The target was a Bet v I/Major latex protein domain-containing protein from Dothideomycetes: MPFPVLFAIDGSHRHEIMLVESTDSLKALNAKISSLAADSPNCQEFMSKYKKKGGAQHITEMKVRWSTAGREAKTWPATTTVTQDNLEAVLKMVEISGIGRDVLEVKLEAGEEEGKE

The starting binder was an antibody Fv: VH: EVQLVESGGGLVQPGGSLRLSCAASGFTFRGYDMNWVRQAPGKGLEWVGEISTKINDYTTHYAESVKGRFTISRDDSKNSLYLQMNSLKTEDTAVYYCARIMGPAIRRRGRPLPTSPWGQGTTVTVSS VL: DIVMTQTPLSLSVTPGQPASISCKSSQSLWLSNGKYLLNWVLQKPGQSPQRLIYEGSSRASGVPDRFSGSGSGTDFTLKISRVEAEDVGVYYCMQDLDRTTFGQGTKLEIK

In silico complex, binder last:
Amino acid sequence: MPFPVLFAIDGSHRHEIMLVESTDSLKALNAKISSLAADSPNCQEFMSKYKKKGGAQHITEMKVRWSTAGREAKTWPATTTVTQDNLEAVLKMVEISGIGRDVLEVKLEAGEEEGKE
Amino acid sequence: EVQLVESGGGLVQPGGSLRLSCAASGFTFRGYDMNWVRQAPGKGLEWVGEISTKINDYTTHYAESVKGRFTISRDDSKNSLYLQMNSLKTEDTAVYYCARIMGPAIRRRGRPLPTSPWGQGTTVTVSS
Amino acid sequence: DIVMTQTPLSLSVTPGQPASISCKSSQSLWLSNGKYLLNWVLQKPGQSPQRLIYEGSSRASGVPDRFSGSGSGTDFTLKISRVEAEDVGVYYCMQDLDRTTFGQGTKLEIK
């Protein structure tokens, strides 16, 4: 069953919300994030801070920032880098924690601008 | 300009091996999943396989017809995609295309994708 | 595997007339907000394939606006409002949701 996840582009306090399934692959997740980042009003002001004139942005890192509320610091890291191997477990942890606690963060890198042929 | 240029095709006997290369330019190669697609003479397009990006752990997937015989790899520092073909069969005879099928991770709003996400192809002929 | 079924497999059109090609997928290609991981590709005679439509309805750079893509879920259509001689070739739908699969192709000819 799909569930909501908060995500943010690194360096922004503005969050977007997306629906995921705990079994989504990294490829599917990246496609969802990319579509939202390109089109969502909640991402447009943030995207301008990266001076996106001239080039596409691409995701270079994905991590979850865990809320510290009610969690033991020595056993609960501040963040976990998302990989293909841990993705399902990470998404299930986010779902179990409850809506609005943990945030999926993405880091962007500017790429070359693609021109017309 | 986005460009993909395949090379390494040729004539090979059944059971032989061949390695195809694809040189990419005009885009941030490391940010895109890359694909090999082939077309046998007079036939339609057939997907061969894909390799994902570093963030997706370079995960590969293959068509059942080539699984176990073909290996896709990439070198992001050289903007290059590779297809290692082993245990070749006559039914592997085709033009092989390097392709960027999915769009960029995050595009500038309103900027369309180019019409030429595919290379020109390199021909592999497997015959006795 | 997601099966892509194209109809018709061959189409003969008088210049200036419209053309329509259908593509059905064996499962939904939904991505987000009216976008689908469905592409239309044209292979002109003697050439490599080139993208016409991506995300279901978005035209690739340089593609004339007489080409339009529409559809939702599992049913997709490519329309050409006025066919021109340069439009001859084989049209493929393809999905990129789960691995890549192609329709059988639709050969468009001018009569």
């Amino acid at each position: 069953m799909p569930f909501p996840v908060l995500f943010a582009i690194d360096g922004s306090h503005r969050h977007e919300i997306m629906l995921v399934e705990s079994t989504d692959s990294l490829k599917a997740l990246n496609a969802k994030i990319s579509s939202l980042a390109a089109d969502s009003p909640n991402c447009q002001e943030f995207m301008s801070k990266y001076k996106k004139k001239g080039g596409a942005q691409h995701i270079t890192e994905m991590k979850v920032r865990w809320s510290t509320a009610g969690r033991e610091a020595k056993t609960w890291p501040a963040t976990t880098t998302v990989t293909q191997d841990n993705l399902e477990a990470v998404l299930k942890m986010v779902e179990i924690s409850g809506i609005g606690r943990d945030v999926l963060e993405v880091k962007l890198e500017a790429g070359e601008e693609e021109g017309k042929e | 300009e986005v460009q993909l240029v395949e090379s390494g095709g040729g004539l090979v006997q059944p059971g032989g091996s061949l390695r195809l290369s694809c040189a990419a330019s005009g885009f941030t190669f490391r940010g895109y999943d890359m694909n090999w697609v082939r077309q046998a003479p007079g036939k339609g397009l057939e997907w061969v396989g894909e390799i994902s990006t570093k963030i997706n752990d370079y995960t590969t997937h293959y068509a059942e017809s080539v699984k176990g015989r073909f290996t896709i790899s990439r070198d992001d520092s050289k903007n290059s995609l590779y297809l290692q073909m082993n245990s070749l069969k006559t039914e592997d005879t085709a033009v092989y295309y390097c392709a960027r099928i999915m769009g960029p991770a995050i595009r500038r709003r309103g900027r369309p994708l180019p019409t030429s996400p595919w290379g020109q192809g390199t021909t592999v002929t497997v015959s006795s | 595997d997601i099966v892509m079924t194209q109809t018709p497999l061959s189409l003969s059109v008088t210049p200036g007339q419209p053309a329509s090609i259908s593509c059905k997928s064996s499962q939904s290609l939904w991505l987000s907000n009216g976008k689908y991981l469905l592409n239309w590709v044209l292979q002109k005679p003697g050439q490599s394939p080139q993208r016409l439509i991506y995300e279901g309805s978005s035209r690739a750079s340089g593609v004339p606006d007489r080409f339009s893509g529409s559809g939702s879920g599992t049913d997709f259509t490519l329309k050409i409002s006025r066919v021109e001689a340069e439009d001859v070739g084989v049209y493929y739908c393809m999905q990129d949701l789960d691995r890549t699969t192609f329709g059988q192709g639709t050969k468009l000819e001018i009569k």

The site spanned a helical face bearing K27, N30 and D39, a strand from Q57 to M62, and an acidic stretch from E109 to E114. Target residues carry no prefix, while H: and L: mark the binder's heavy and light chains, each numbered sequentially. All structures and effects on binding were computed predictions, not measurements.

## Step 1: H:R30N and L:K35Q

Neutral amides replaced two salt-bridging residues: H:R30, paired with E109, and L:K35, paired with D39. Predicted binding diminished, and the starting design remained the current lead. The mutant could not be placed reliably, so weaker charge pairing was only a possible explanation.

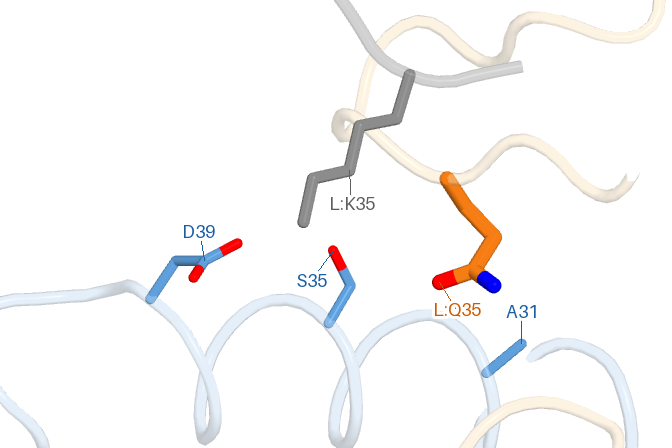
L:K35Q near S35 and D39, with the old side chain gray, the new one orange and target residues blue. Each close-up shows one of several predicted models, with close polar atoms joined by dashes; only those that persist from model to model count as bonds in the text.

## Step 2: H:D57S and H:I106T

H:D57 grazed Q84, while H:I106 lay against S34, A37, Q57 and L108. The mutant looked like a wash in the prediction and was set aside. Threonine kept the backbone hydrogen bond to Q57 and added two more to that residue, perhaps offsetting lost packing.

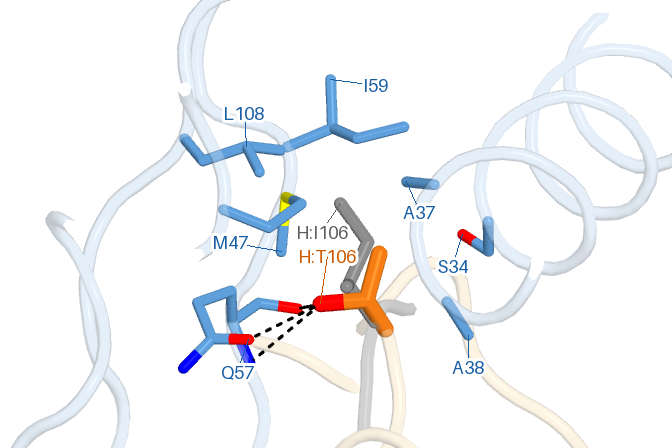
H:I106T among S34, A37, Q57 and L108.

## Step 3: H:G31Y and H:I55T

H:G31 in CDR-H1 scarcely reached H58, and H:I55 in CDR-H2 rested on I59 and E61. With both mutations made, the binder was predicted to bind far better and became the current lead.

Tyrosine covered H58, T60 and G111 and hydrogen-bonded to E109, which lost its salt bridge with H:R30. Threonine bonded to the T60 backbone. Filling the space beside glycine probably helped, although neither mutation was tested alone.

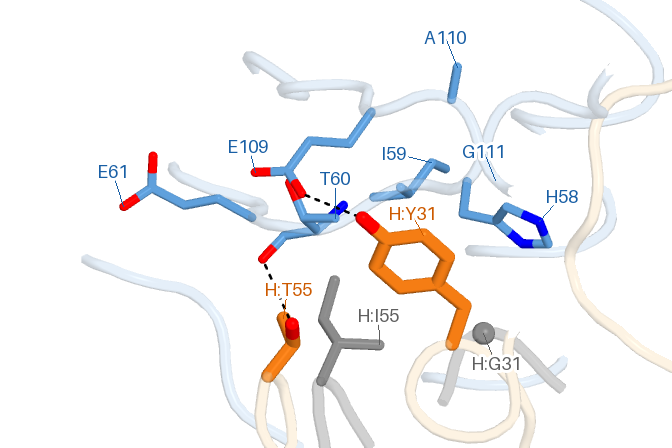
H:G31Y and H:I55T beside H58, T60 and E109.

## Step 4: H:Y31G and H:A105R

This step removed the ring covering H58 and T60 and enlarged H:A105, which skimmed S34 and A56 to H58. Following these mutations, the modelled complex showed impaired binding. Arginine gained contact with A56 and a salt bridge to E114, but apparently could not make up for the missing ring.

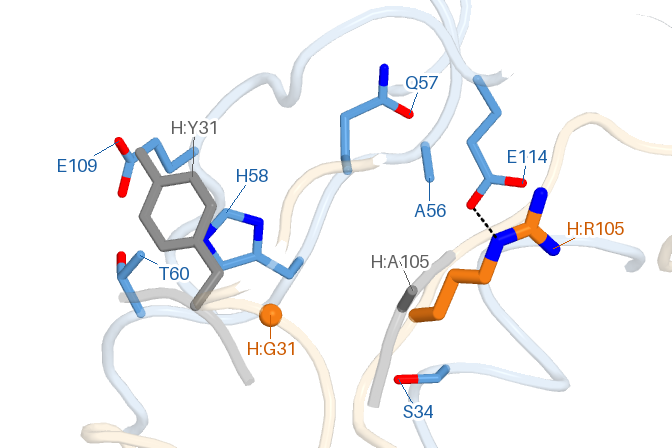
H:Y31G and H:A105R near A56, H58 and E114.

## Step 5: H:T53Y and H:T55L

In CDR-H2, H:T53 had no lasting contact, while H:T55 bonded to the T60 backbone. Predicted binding was enhanced, and this mutant became the current lead.

Tyrosine hydrogen-bonded to N30 and the I59 backbone, and leucine settled against L26, N30 and I59 through M62. Both now spanned helix and strand, suggesting that the threonines had been too short, though their contributions could not be separated.

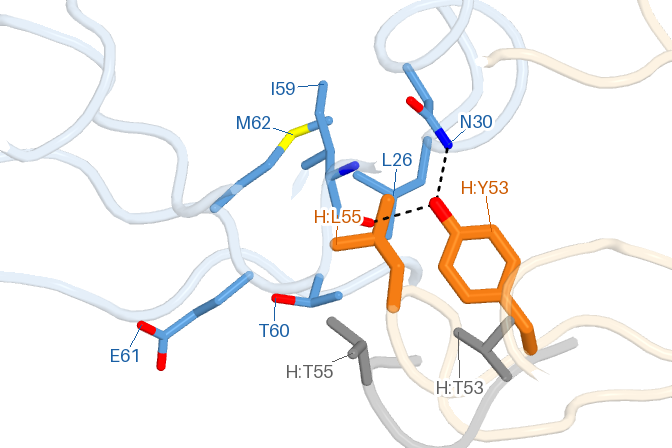
H:T53Y and H:T55L with L26, N30 and I59 through M62.

## Step 6: H:G26F and L:D96N

H:G26 brushed E112 and E114, and L:D96 formed a salt bridge with K27. The mutant looked about even computationally and was not kept. Phenylalanine reached K116 and E117, while asparagine gave up the bridge. The effects may have cancelled, or both been small.

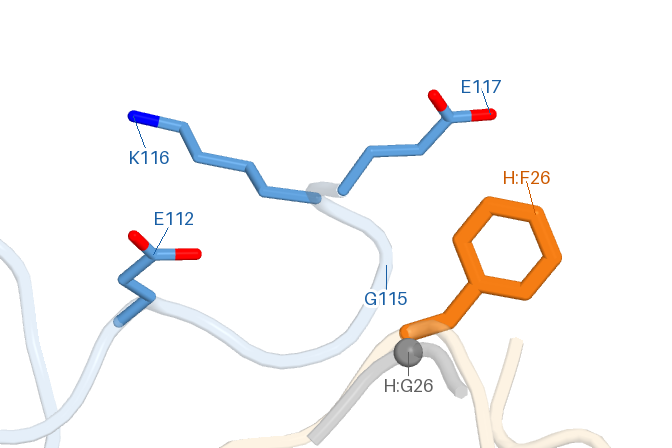
H:G26F near G115, K116 and E117.

## Step 7: H:T28V and H:A105P

H:T28 touched G111 and bonded to the E112 backbone; H:A105 sat loosely beside the strand. With these mutations, the binder was expected to bind worse. Valine lay against G111 and E112 without the hydrogen bond, and proline met H58. Proline may have strained CDR-H3, but the contacts did not settle the cause.

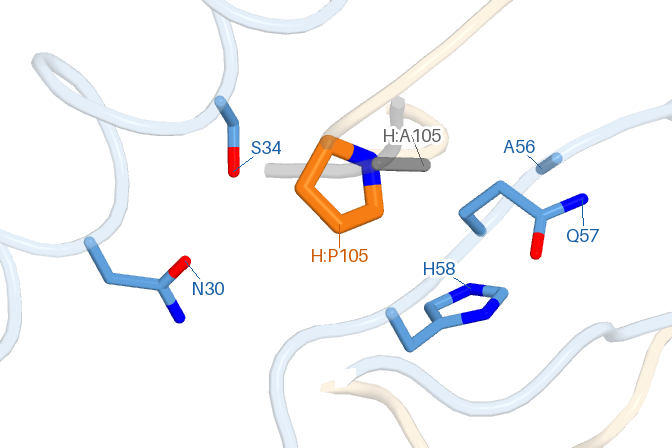
H:A105P beside A56, Q57 and H58.

## Step 8: H:Y53L and H:P104T

H:Y53 bonded to N30 and I59, while H:P104 pressed against N30 and A31, its backbone bonding to S34. Following the mutations, predicted binding was severely impaired. Leucine made no stable contact, and threonine exchanged the S34 bond for one to I59. Losing tyrosine's reach and hydroxyl, proline's rigidity, or both could explain the drop.

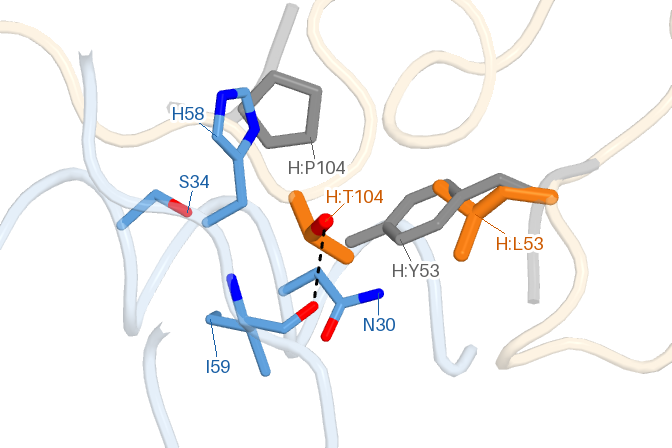
H:Y53L and H:P104T near N30, S34 and I59, with the old binder laid onto the new pose.

## Step 9: H:I106W and L:S32T

H:I106 occupied a patch including A37, A38, M47 and L108; L:S32 grazed S35. Predicted binding was preserved, leaving the current lead in place. Tryptophan reached I9 and C43, and threonine met K32 and L36. The backbone bond to Q57 survived again, perhaps explaining the tolerance at H:106.

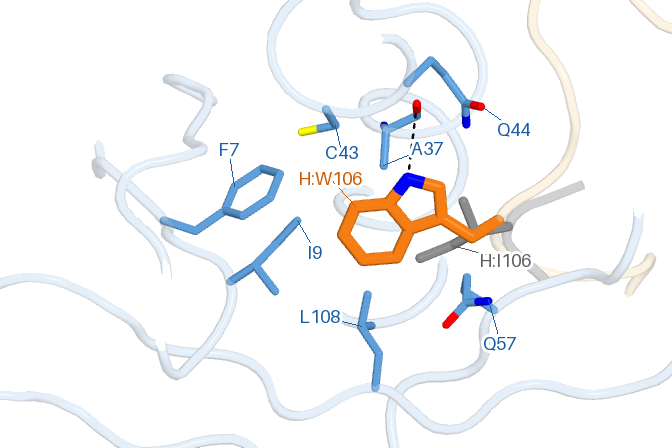
H:I106W among I9, A37, C43 and Q57.

## Step 10: H:Y32R and L:S32G

H:Y32 leaned on H58 and bonded to E114, while L:S32 only skimmed S35. In the prediction, the pair looked like a draw. Arginine hardly engaged H58, glycine had no partner, and H:R111 let go of E113. A new salt bridge between H:R30 and E112 may have compensated.

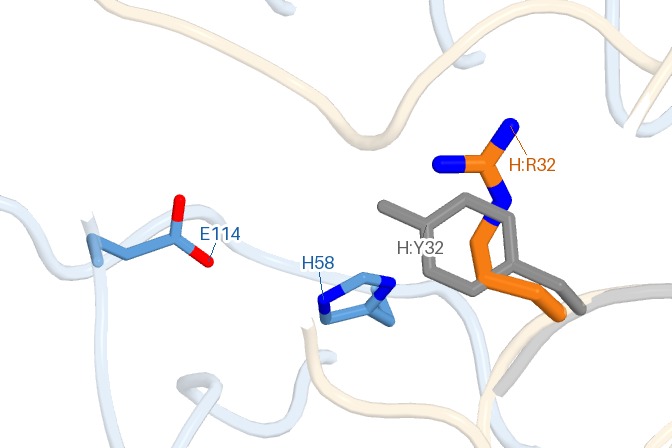
H:Y32R near H58 and E114.

## Step 11: H:Y32N and L:K35Y

H:Y32, the partner of H58 and E114, changed alongside L:K35, which held S35 and D39. Once so altered, the binder was predicted to bind worse. Both new residues made only glancing contact. Because replacing H:Y32 had just been tolerated, the lysine was the likelier loss, even though H:R109 took up its partners.

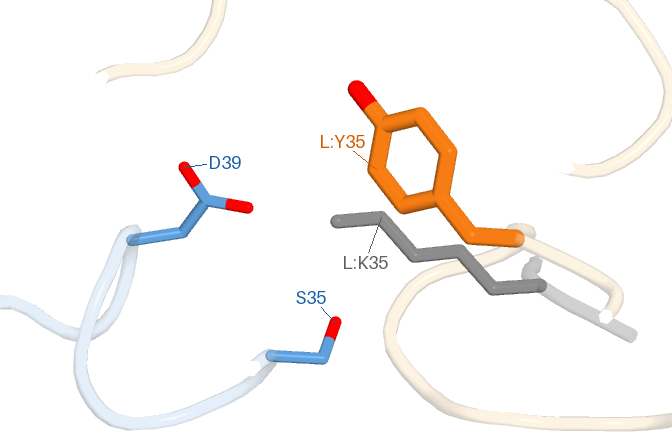
L:K35Y beside S35 and D39.

## Step 12: H:F27W and L:L97K

H:F27 lightly touched E112 and E114, as L:L97 did S25 and A28. After the mutations, the modelled complex showed essentially unchanged binding. Tryptophan bonded to E112 only through its backbone and lysine found no steady partner, suggesting that both side chains were peripheral.

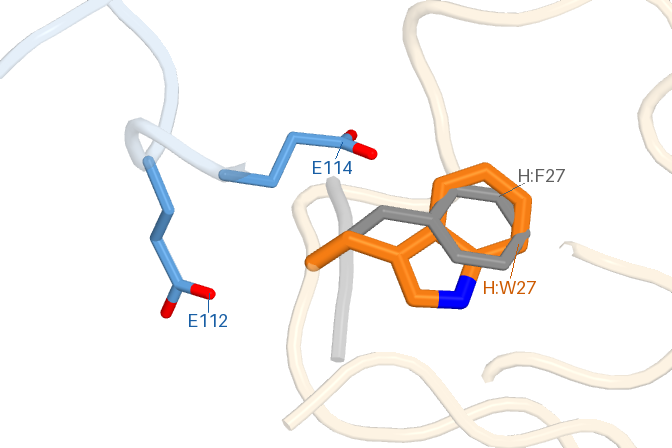
H:F27W near E112 and E114.

## Step 13: H:R108P and L:W30H

H:R108 engaged E113 and the K51 backbone, and L:W30 rested on L19. The mutant's predicted binding was maintained. Proline merely brushed G55 and histidine K32, so the original contacts probably contributed little.

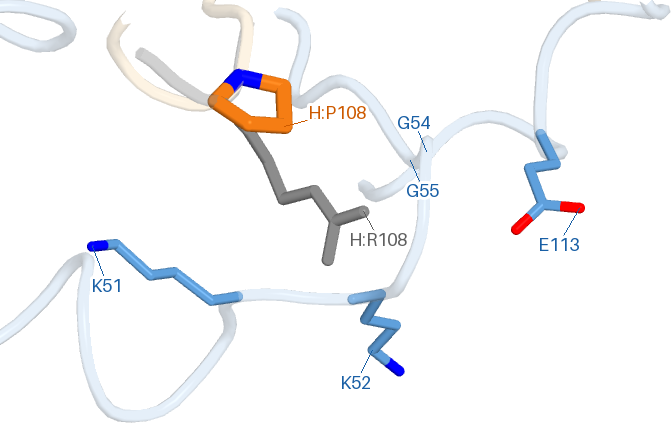
H:R108P near K51, G55 and E113.

## Step 14: H:T28H and H:R111K

H:T28 contacted G111 and E112, while H:R111 formed a salt bridge with E113. Computationally, this mutant looked like a step backward. Histidine retained the bond to the E112 backbone, whereas lysine lost the bridge. That bridge had vanished harmlessly in step 10, which tentatively implicated histidine, though its contacts showed no clear fault.

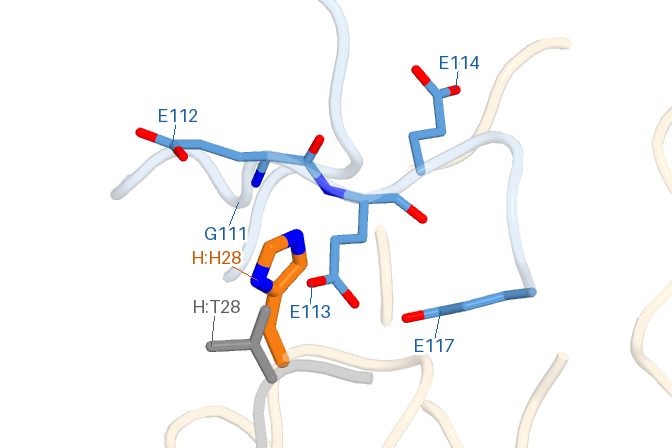
H:T28H beside G111 and E112.

## Step 15: H:Y31F and L:S32T

H:Y31 covered H58, T60, E109 and G111 and hydrogen-bonded to E109; L:S32 lay at the edge of S35. With both replaced, the binder was expected to bind about equally well. Phenylalanine kept the packing without the hydrogen bond, and threonine again met K32 and L36. The ring therefore seemed to matter more than its hydroxyl.

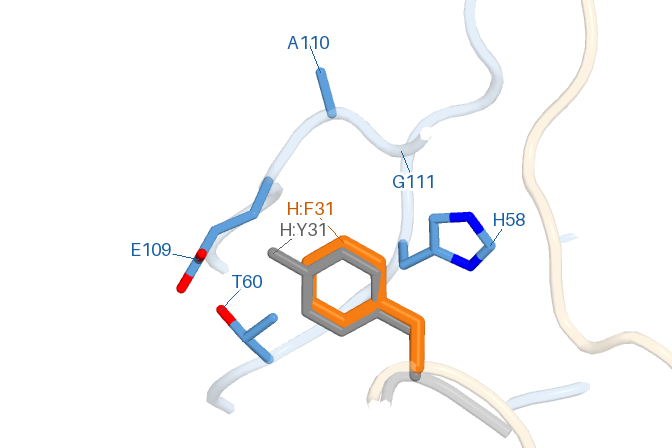
H:Y31F against H58, T60, E109 and G111.

## Step 16: H:R111V and H:T115I

H:R111 paired with E113, whereas H:T115 had no persistent contact. Following these mutations, computed binding was about unchanged. Neither new residue held the target, further suggesting that the bridge to this probably flexible loop was dispensable.

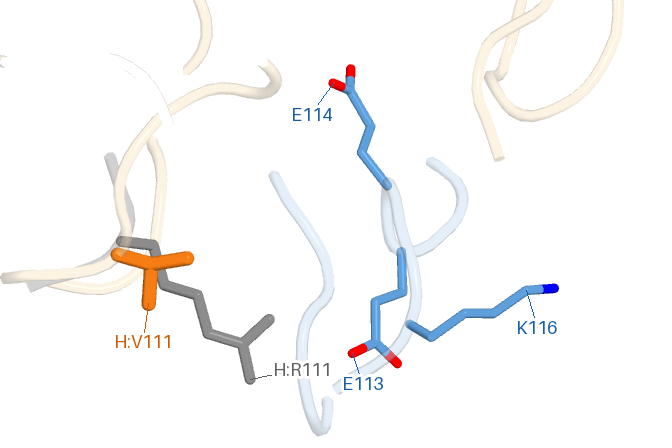
H:R111V near E113, E114 and K116.

## The resulting design

The best design came from step 5 and differed from the start by H:G31Y, H:T53Y and H:I55L. It was predicted to bind far better than the start, with moderate confidence in its modelled interface.

Its sequence was: VH: EVQLVESGGGLVQPGGSLRLSCAASGFTFRYYDMNWVRQAPGKGLEWVGEISYKLNDYTTHYAESVKGRFTISRDDSKNSLYLQMNSLKTEDTAVYYCARIMGPAIRRRGRPLPTSPWGQGTTVTVSS VL: DIVMTQTPLSLSVTPGQPASISCKSSQSLWLSNGKYLLNWVLQKPGQSPQRLIYEGSSRASGVPDRFSGSGSGTDFTLKISRVEAEDVGVYYCMQDLDRTTFGQGTKLEIK

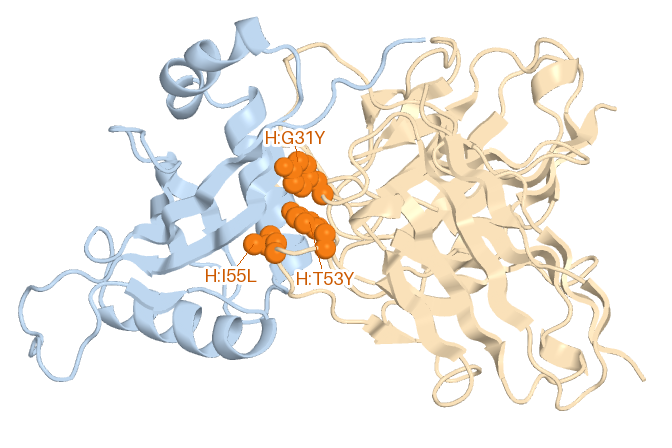
The final complex, with the target pale blue, the binder pale orange and side chains differing from the start as orange spheres.

The predictions favored side chains that covered the Q57 to M62 strand and linked it to the neighboring helix. These were an aromatic ring at H:31 over H58 and T60, a hydrogen-bonding tyrosine at H:53 between N30 and I59, and a hydrophobic leucine at H:55 beside L26. They also favored retaining proline at H:104, threonine at H:28, a small alanine at H:105 and a positive lysine at L:35 opposite D39. H:106 accepted varied side chains while its backbone stayed paired with Q57, and salt bridges to E113 appeared optional.

The changes to avoid were stripping the ring from H:31, neutralizing L:35 and, above all, replacing H:Y53 and H:P104 together. Since every step paired two mutations, each preference for a single residue remained an inference.